# Designing a minibinder against Streptomyces Immunity protein 50

Target, Immunity protein 50 from Streptomyces (possibly one domain of it): MDYVDLDARINGLTGVISPARYLEHLPQLVDDLPCGARAFATDPDHYSFSSKRCTKDLKLRQLSLPSAEEPDAEAHFRHYCWKHDEDLTIRYTDVTDFRIGIPHGPASEGPGTVILDEILPHEDGCSHEVAFRPGALYVVCRDLTATWMETDCPDAQRG

Starting minibinder, 63 residues: SKKVEIMAYESKIDDTERKIYELIKKVRRSGKISEKDYDEFISLLRELFRLQVNLLIVKIEAQ

Predicted structure:
Amino acid sequence: MDYVDLDARINGLTGVISPARYLEHLPQLVDDLPCGARAFATDPDHYSFSSKRCTKDLKLRQLSLPSAEEPDAEAHFRHYCWKHDEDLTIRYTDVTDFRIGIPHGPASEGPGTVILDEILPHEDGCSHEVAFRPGALYVVCRDLTATWMETDCPDAQRG
Amino acid sequence: SKKVEIMAYESKIDDTERKIYELIKKVRRSGKISEKDYDEFISLLRELFRLQVNLLIVKIEAQ
Repeated sequence: MDYVDLDARINGLTGVISPARYLEHLPQLVDDLPCGARAFATDPDHYSFSSKRCTKDLKLRQLSLPSAEEPDAEAHFRHYCWKHDEDLTIRYTDVTDFRIGIPHGPASEGPGTVILDEILPHEDGCSHEVAFRPGALYVVCRDLTATWMETDCPDAQRG
Repeated sequence: SKKVEIMAYESKIDDTERKIYELIKKVRRSGKISEKDYDEFISLLRELFRLQVNLLIVKIEAQ
């Protein structure tokens, strides 16, 4: 990530997940972002850790891969019940680069749990980089559209 | 800046709350709380309290 810091040191705190540099530079990026990416990146809830529509701690549940016959990709993120009330679906249109990787490492806090993400202008449209605990997703596309949908908590037990 | 500090405390609070949620979910599933889990729970609560107090102080200083 160019601006989002996943391991910042701020005022004696260490290991801080900080979007501060990204938010500082975002005003200079917005005119170069396609419409859907711009709307998602500038949503005031996106990087607000107390917001129910913050991307941090969402869980990747499904990922459809792009192909020559279907150049779009789609990521479905399940909400994390203590924080969110809604699932997030991101559709990536006309994907030109698509990378998903799970880092080789000793620790995992949960499959596909979002740490944070970064949206940047790209000559093909935009890039979206998502860091997980563990893993990463990187997509270059013409545009993306983020849609929130209210859903029941998967951790809930029904009596 | 104060905005950067506020975001940093909010980030650490969010991580601490997530850890508490996962610990409680683990205890509910097993029906038991081990001595290790009990100590971790107390530690997380103390950390959450310290973070919330510091966030409040930074917010007051920002006024």

## The site

The binder's first helix lay across the target. Its early turns met a largely nonpolar patch, including target strand residues I10, L13 and V16 and helix residue A20. Its middle faced the target's F49 and charged K56, D57 and K83, and its later turns reached target Y80, W82 and D155.

All structures and outcomes here were computed, with each verdict resting on a predicted complex and none on an experiment. Each variant was built on, and compared with, the best design up to that point, called the working design.

## V4M + Y9F

V4M + Y9F was predicted to be tolerated, with no clear gain, and the starting sequence remained the working design. Binder M4 covered target I10 and A20 as valine had, and F9 still lay against target L13. These nonpolar contacts apparently needed neither valine's branching nor tyrosine's hydroxyl.

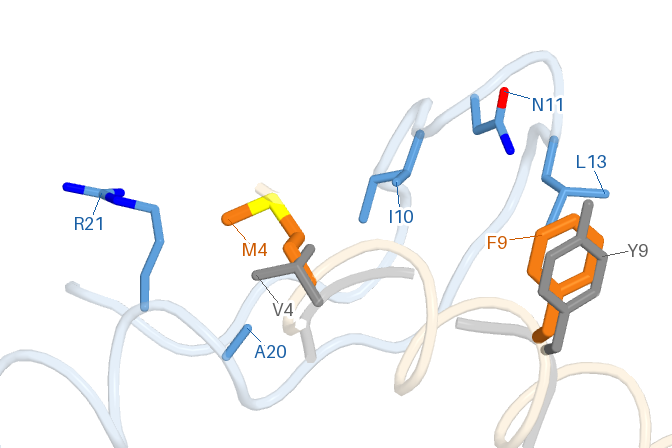
V4M + Y9F near target I10, L13 and A20, with old side chains in gray, new ones in orange and target residues in blue. Only one of the repeated predictions is pictured each time, with dashes for its possible hydrogen bonds; the discussion ignores those that don't recur across predictions.

## A8F + E22D

This pair was predicted to be severely damaging. No reliable binding mode emerged, so new contacts could not be read. Binder A8 had sat against target I10 and V16, where a phenyl ring may not fit. Binder E22 had hydrogen-bonded to target Y80, which the shorter aspartate might not reach.

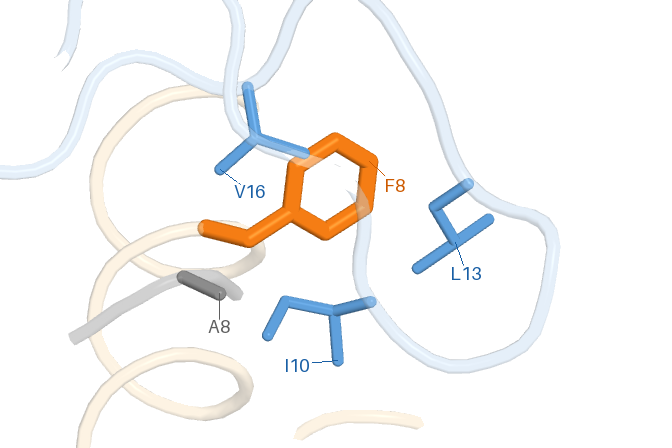
A8F with target I10, L13 and V16.

## A8V + E22R

The prediction for A8V + E22R was also strongly damaging, and the binder's placement was uncertain. Valine adds only two methyl groups at binder position 8, but branches near the backbone and suits helices less than alanine. Crowding at target I10 and V16 was plausible, though the charge reversal beside target Y80 could also have contributed.

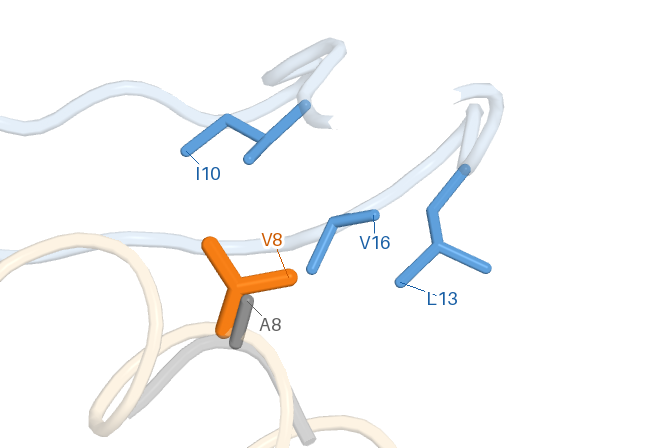
A8V beside target I10, L13 and V16.

## A8D + E17H

A8D + E17H was predicted to be highly damaging and gave no dependable complex. Aspartate at binder position 8 would put a charge against nonpolar target I10 and V16, probably at the cost of shedding water. Histidine's effect at binder position 17, where glutamate had rested on target W82, could not be separated out.

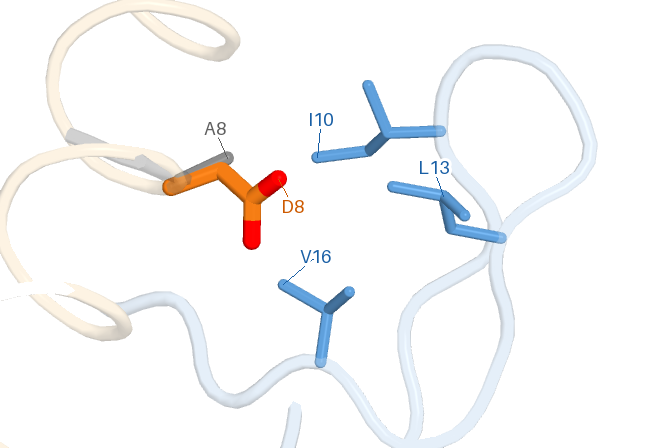
A8D and target residues I10, L13 and V16.

## Y9K + E10Y

Together, these changes were predicted to be damaging. Binder K9 only grazed target L13, which the tyrosine had packed against. Binder Y10 kept the contact with target F49 and added S50. Losing the ring over the leucine may have outweighed that addition.

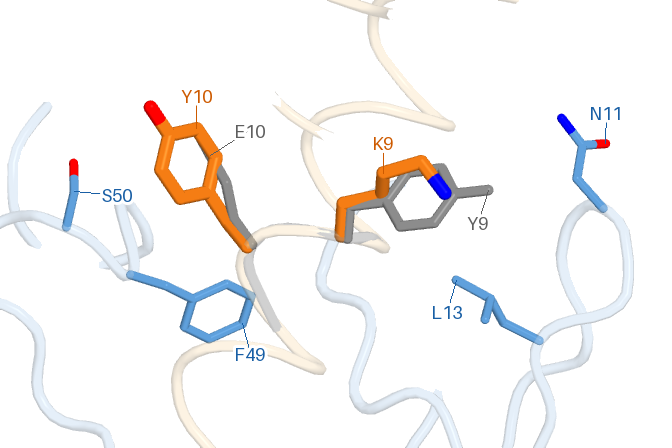
Y9K + E10Y near target L13, F49 and S50.

## A8F + D15E

A severely damaging effect was predicted for A8F + D15E, again without a trustworthy placement. Binder D15 had formed salt bridges with target K56 and R133, and glutamate retains the necessary charge. With so conservative a partner, suspicion fell mainly on the bulk of binder F8, though it was never tested alone.

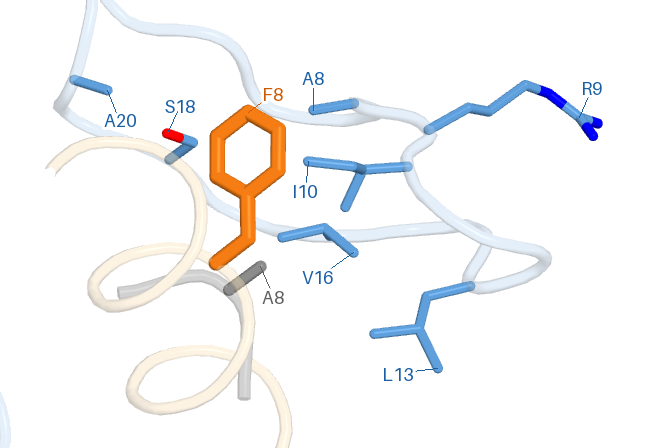
A8F among target I10, L13, V16 and neighboring residues.

## R18K + E22L

R18K + E22L was predicted to be advantageous and became the working design. Binder K18 kept arginine's salt bridges to target D57 and E109 and its packing on Y80 and W82. It also gained a hydrogen bond to Y80 and no longer sat near the like charge of target K56, although R133 remained close. Binder L22 gave up glutamate's hydrogen bond and hardly reached Y80. Lysine may have suited this mixed-charge surface better, but neither change was isolated.

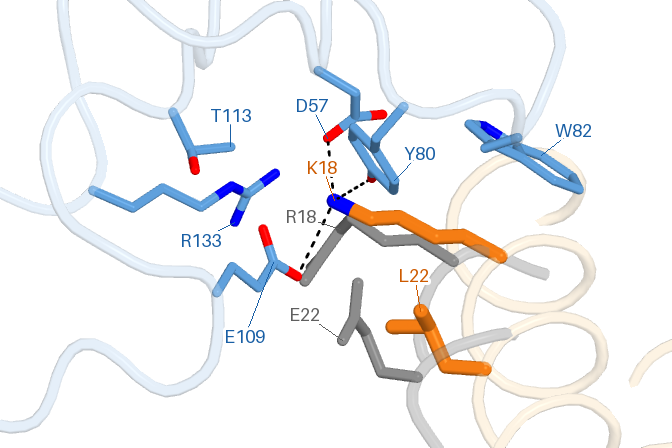
R18K + E22L with target D57, Y80, W82, E109 and R133.

## M7F + D14F

These two phenylalanines were predicted to be very damaging, leaving the complex unresolved. Binder D14 had bridged target K56 and K83 while packing on F49 and W82, and phenylalanine cannot form those salt bridges. At binder position 7, a rigid ring might also have fitted target A20 less well than flexible methionine.

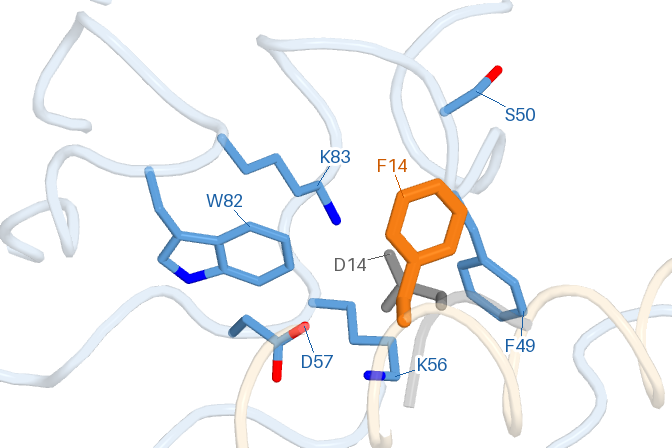
D14F among target F49, K56, D57, W82 and K83.

## A8V + K18P

This variant was predicted to be heavily damaging, and its binding mode was indeterminate. Besides enlarging binder position 8, it removed K18's salt bridges to target D57 and E109. Proline also lacks the backbone NH needed in mid-helix, so it may have distorted the binding helix.

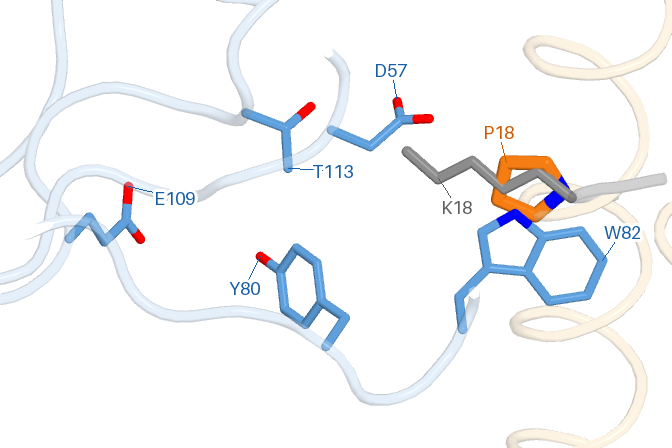
K18P near target D57, Y80, W82 and E109.

## M7A + L22M

M7A + L22M was predicted to be strongly damaging, with no credible arrangement of the two chains. Binder L22 had made little contact with target Y80, and methionine is similarly nonpolar. The likelier cause was shortening binder M7, which had packed on target A20.

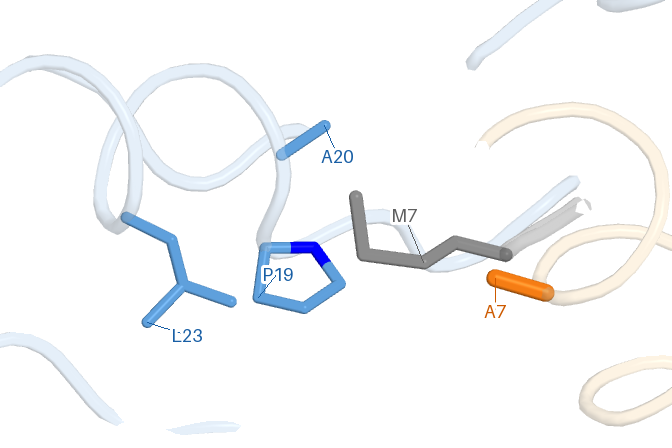
M7A beside target P19, A20 and L23.

## K12E + D14N

The effect of K12E + D14N was predicted to be severely damaging. Binder E12 still packed on target L13 and V16 but lost lysine's hydrogen bond to the T14 backbone. Binder N14 stayed against target F49 and W82, but a hydrogen bond to K56 replaced the salt bridges to K56 and K83. Much of the packing survived, which pointed to the polar interactions as the loss.

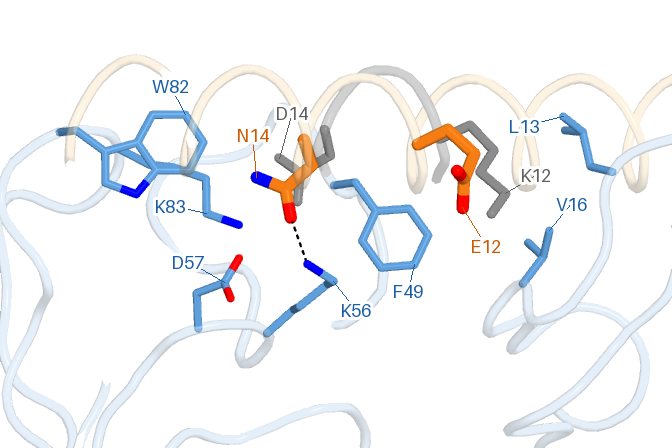
K12E + D14N with target L13, V16, F49, K56, W82 and K83.

## E5D + K12Y

E5D + K12Y came out as damaging in the prediction. Binder Y12 packed on target L13 and V16, but it too lacked the bond to the T14 backbone. Binder D5 hydrogen-bonded to target S18 instead of N11. Binder V4 and A8 lost contact with target I10 and V16 respectively, suggesting that this end of the helix had shifted.

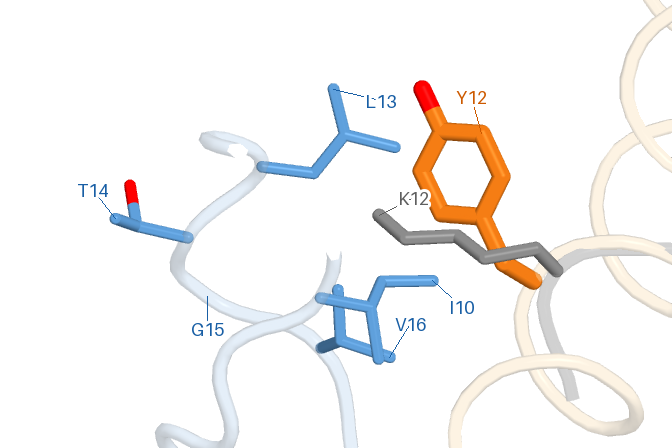
K12Y near target L13, T14, G15 and V16.

## E17L + K18V

Making both positions nonpolar with E17L + K18V was predicted to be damaging. Binder L17 rested on target W82 as glutamate had. Binder V18 also touched W82, but lost the salt bridges to target D57 and E109 and all contact with Y80. This position seemed to need length and positive charge.

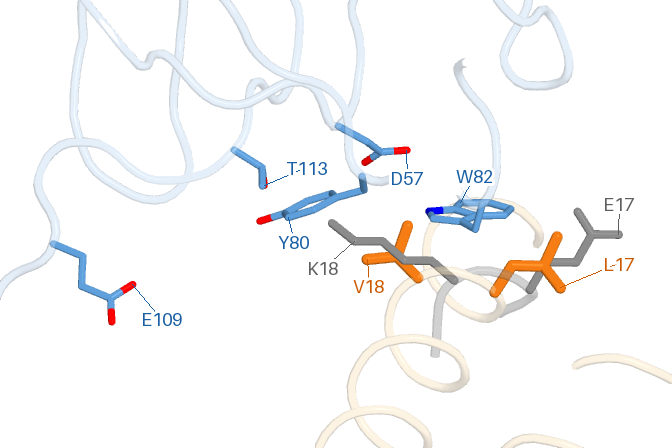
E17L + K18V with target D57, Y80, W82 and E109.

## S11Q + D14S

A large damaging effect was predicted for S11Q + D14S. Binder Q11 preserved the hydrogen bond to the target I17 backbone and the F49 contact, and added packing on I17. Binder S14 lost both salt bridges and only brushed target F49, D57, W82 and K83, making it the more probable cause.

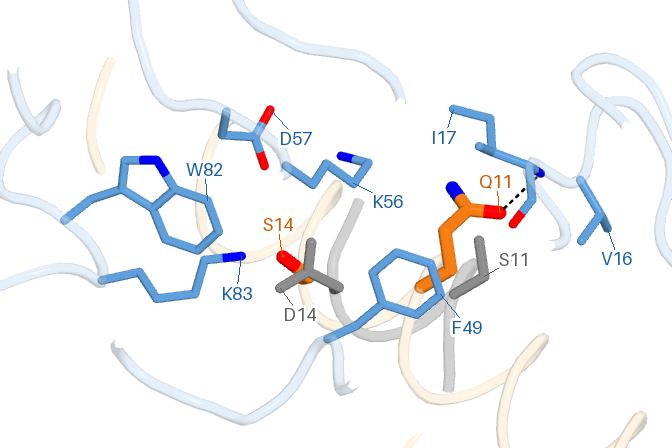
S11Q + D14S near target I17, F49, K56, W82 and K83.

## Y9N + D14Y

Y9N + D14Y was predicted to be damaging. Binder Y14 packed widely on target F49, K56, D57, W82 and K83 and hydrogen-bonded to D57, but the salt bridges were gone, as was the one from binder D15 to K56. Binder N9 scarcely met target L13 and lost tyrosine's hydrogen bond to target N11. The extra packing apparently did not cover these losses.

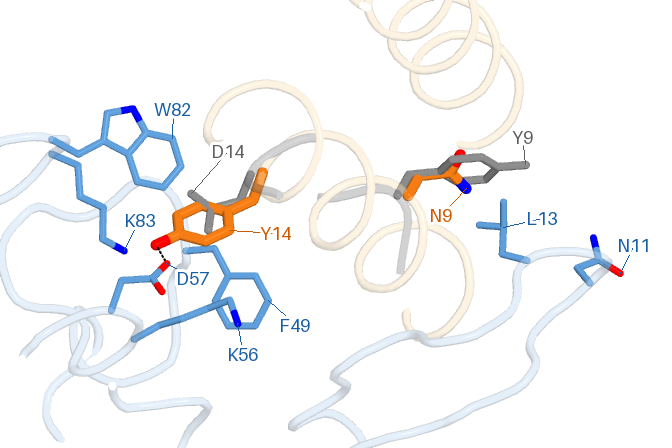
Y9N + D14Y with target N11, L13, F49, K56, D57 and K83.

## V4P + S11N

The prediction for V4P + S11N was advantageous, and this variant became the working design. Binder P4 kept the contacts with target I10 and A20, near the start of the helix where proline is more easily accommodated. Binder N11 retained serine's bond to the target I17 backbone and its F49 contact, and added packing on I17.

Binder K12 gained a hydrogen bond to the target G15 backbone, while binder E5 and Y9 lost theirs to target N11. A closer fit along the target's backbone may explain the gain, which could not be assigned to either change alone.

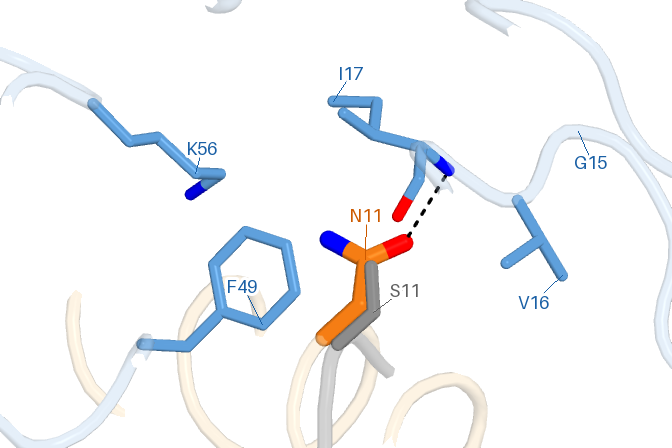
S11N beside target G15, V16, I17 and F49.

## D14Y + K18E

D14Y + K18E was predicted to be severely damaging. Binder Y14 again traded its salt bridges for broad packing and a hydrogen bond to target D57. Binder E18 packed on target Y80 and W82 and hydrogen-bonded to Y80, but placed a negative charge beside D57, where lysine had formed a salt bridge. That repulsion probably compounded the loss.

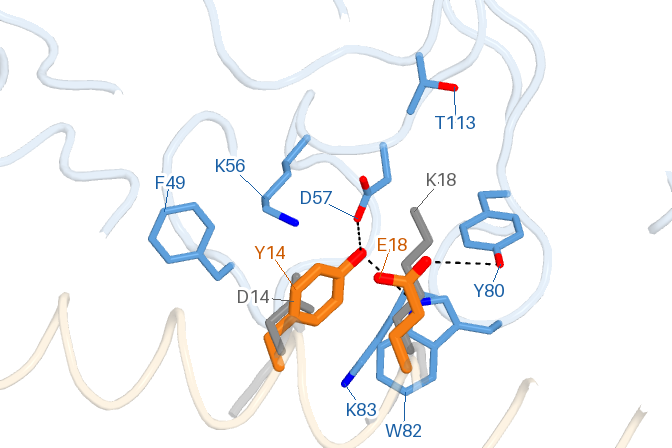
D14Y + K18E among target K56, D57, Y80, W82 and K83.

## E17K + Y21S

This combination was predicted to be damaging. Binder K17 made only marginal contact with target W82, and binder S21 kept W82 but lost the tyrosine's contact with target C81. Thinner coverage of this loop was a plausible cause.

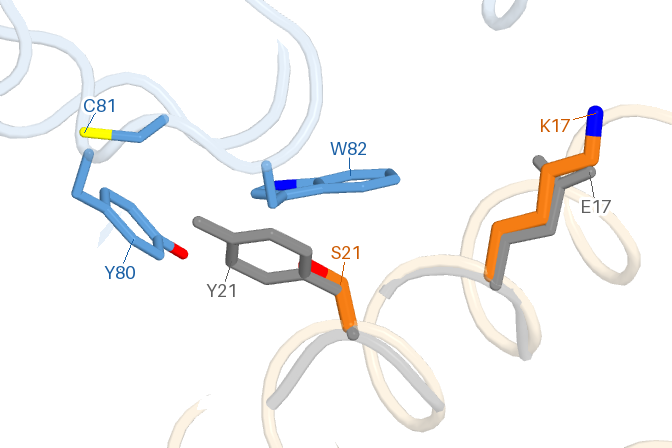
E17K + Y21S with target Y80, C81 and W82.

## The final design

The best design carried V4P + S11N + R18K + E22L. It was predicted to be far better than the start, with a confidently modelled interface.

Final sequence: SKKPEIMAYENKIDDTEKKIYLLIKKVRRSGKISEKDYDEFISLLRELFRLQVNLLIVKIEAQ

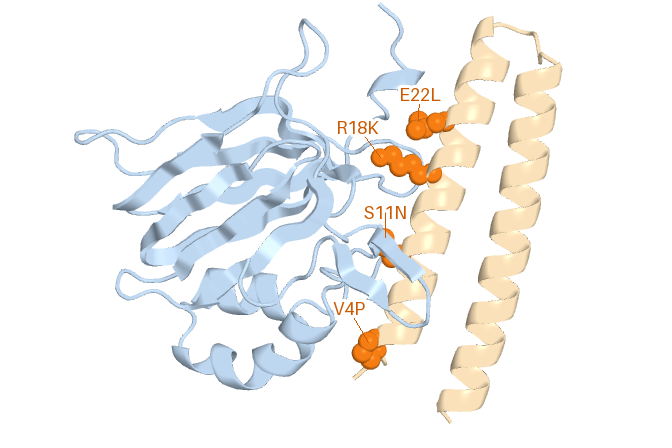
The final complex, with the target in pale blue, the binder in pale orange and side chains that differ from the start as orange spheres.

## What this target wants from a binder

Since the changes came in pairs, preferences at single positions are inferences. Against target I10, V16 and A20, the predictions favored a nonpolar residue at binder position 4, methionine at 7 and small alanine at 8. They also favored an aromatic ring at binder position 9, over target L13.

In the middle of the helix, the favored binder residues were N11 and K12, which hydrogen-bonded to the target's backbone at I17, T14 and G15. Charge pairing appeared central, with binder D14 meeting target K56 and K83, binder D15 meeting K56, and binder K18 meeting D57. Farther along, binder E17, K18 and Y21 covered target W82, and leucine could stand in for glutamate at binder position 22 alongside K18.

The predictions argued against enlarging binder A8, replacing M7 or K12, removing the charge at 14 or 18, shrinking Y21, or putting proline in mid-helix. Added packing did not rescue any variant that gave up the salt bridges of binder D14.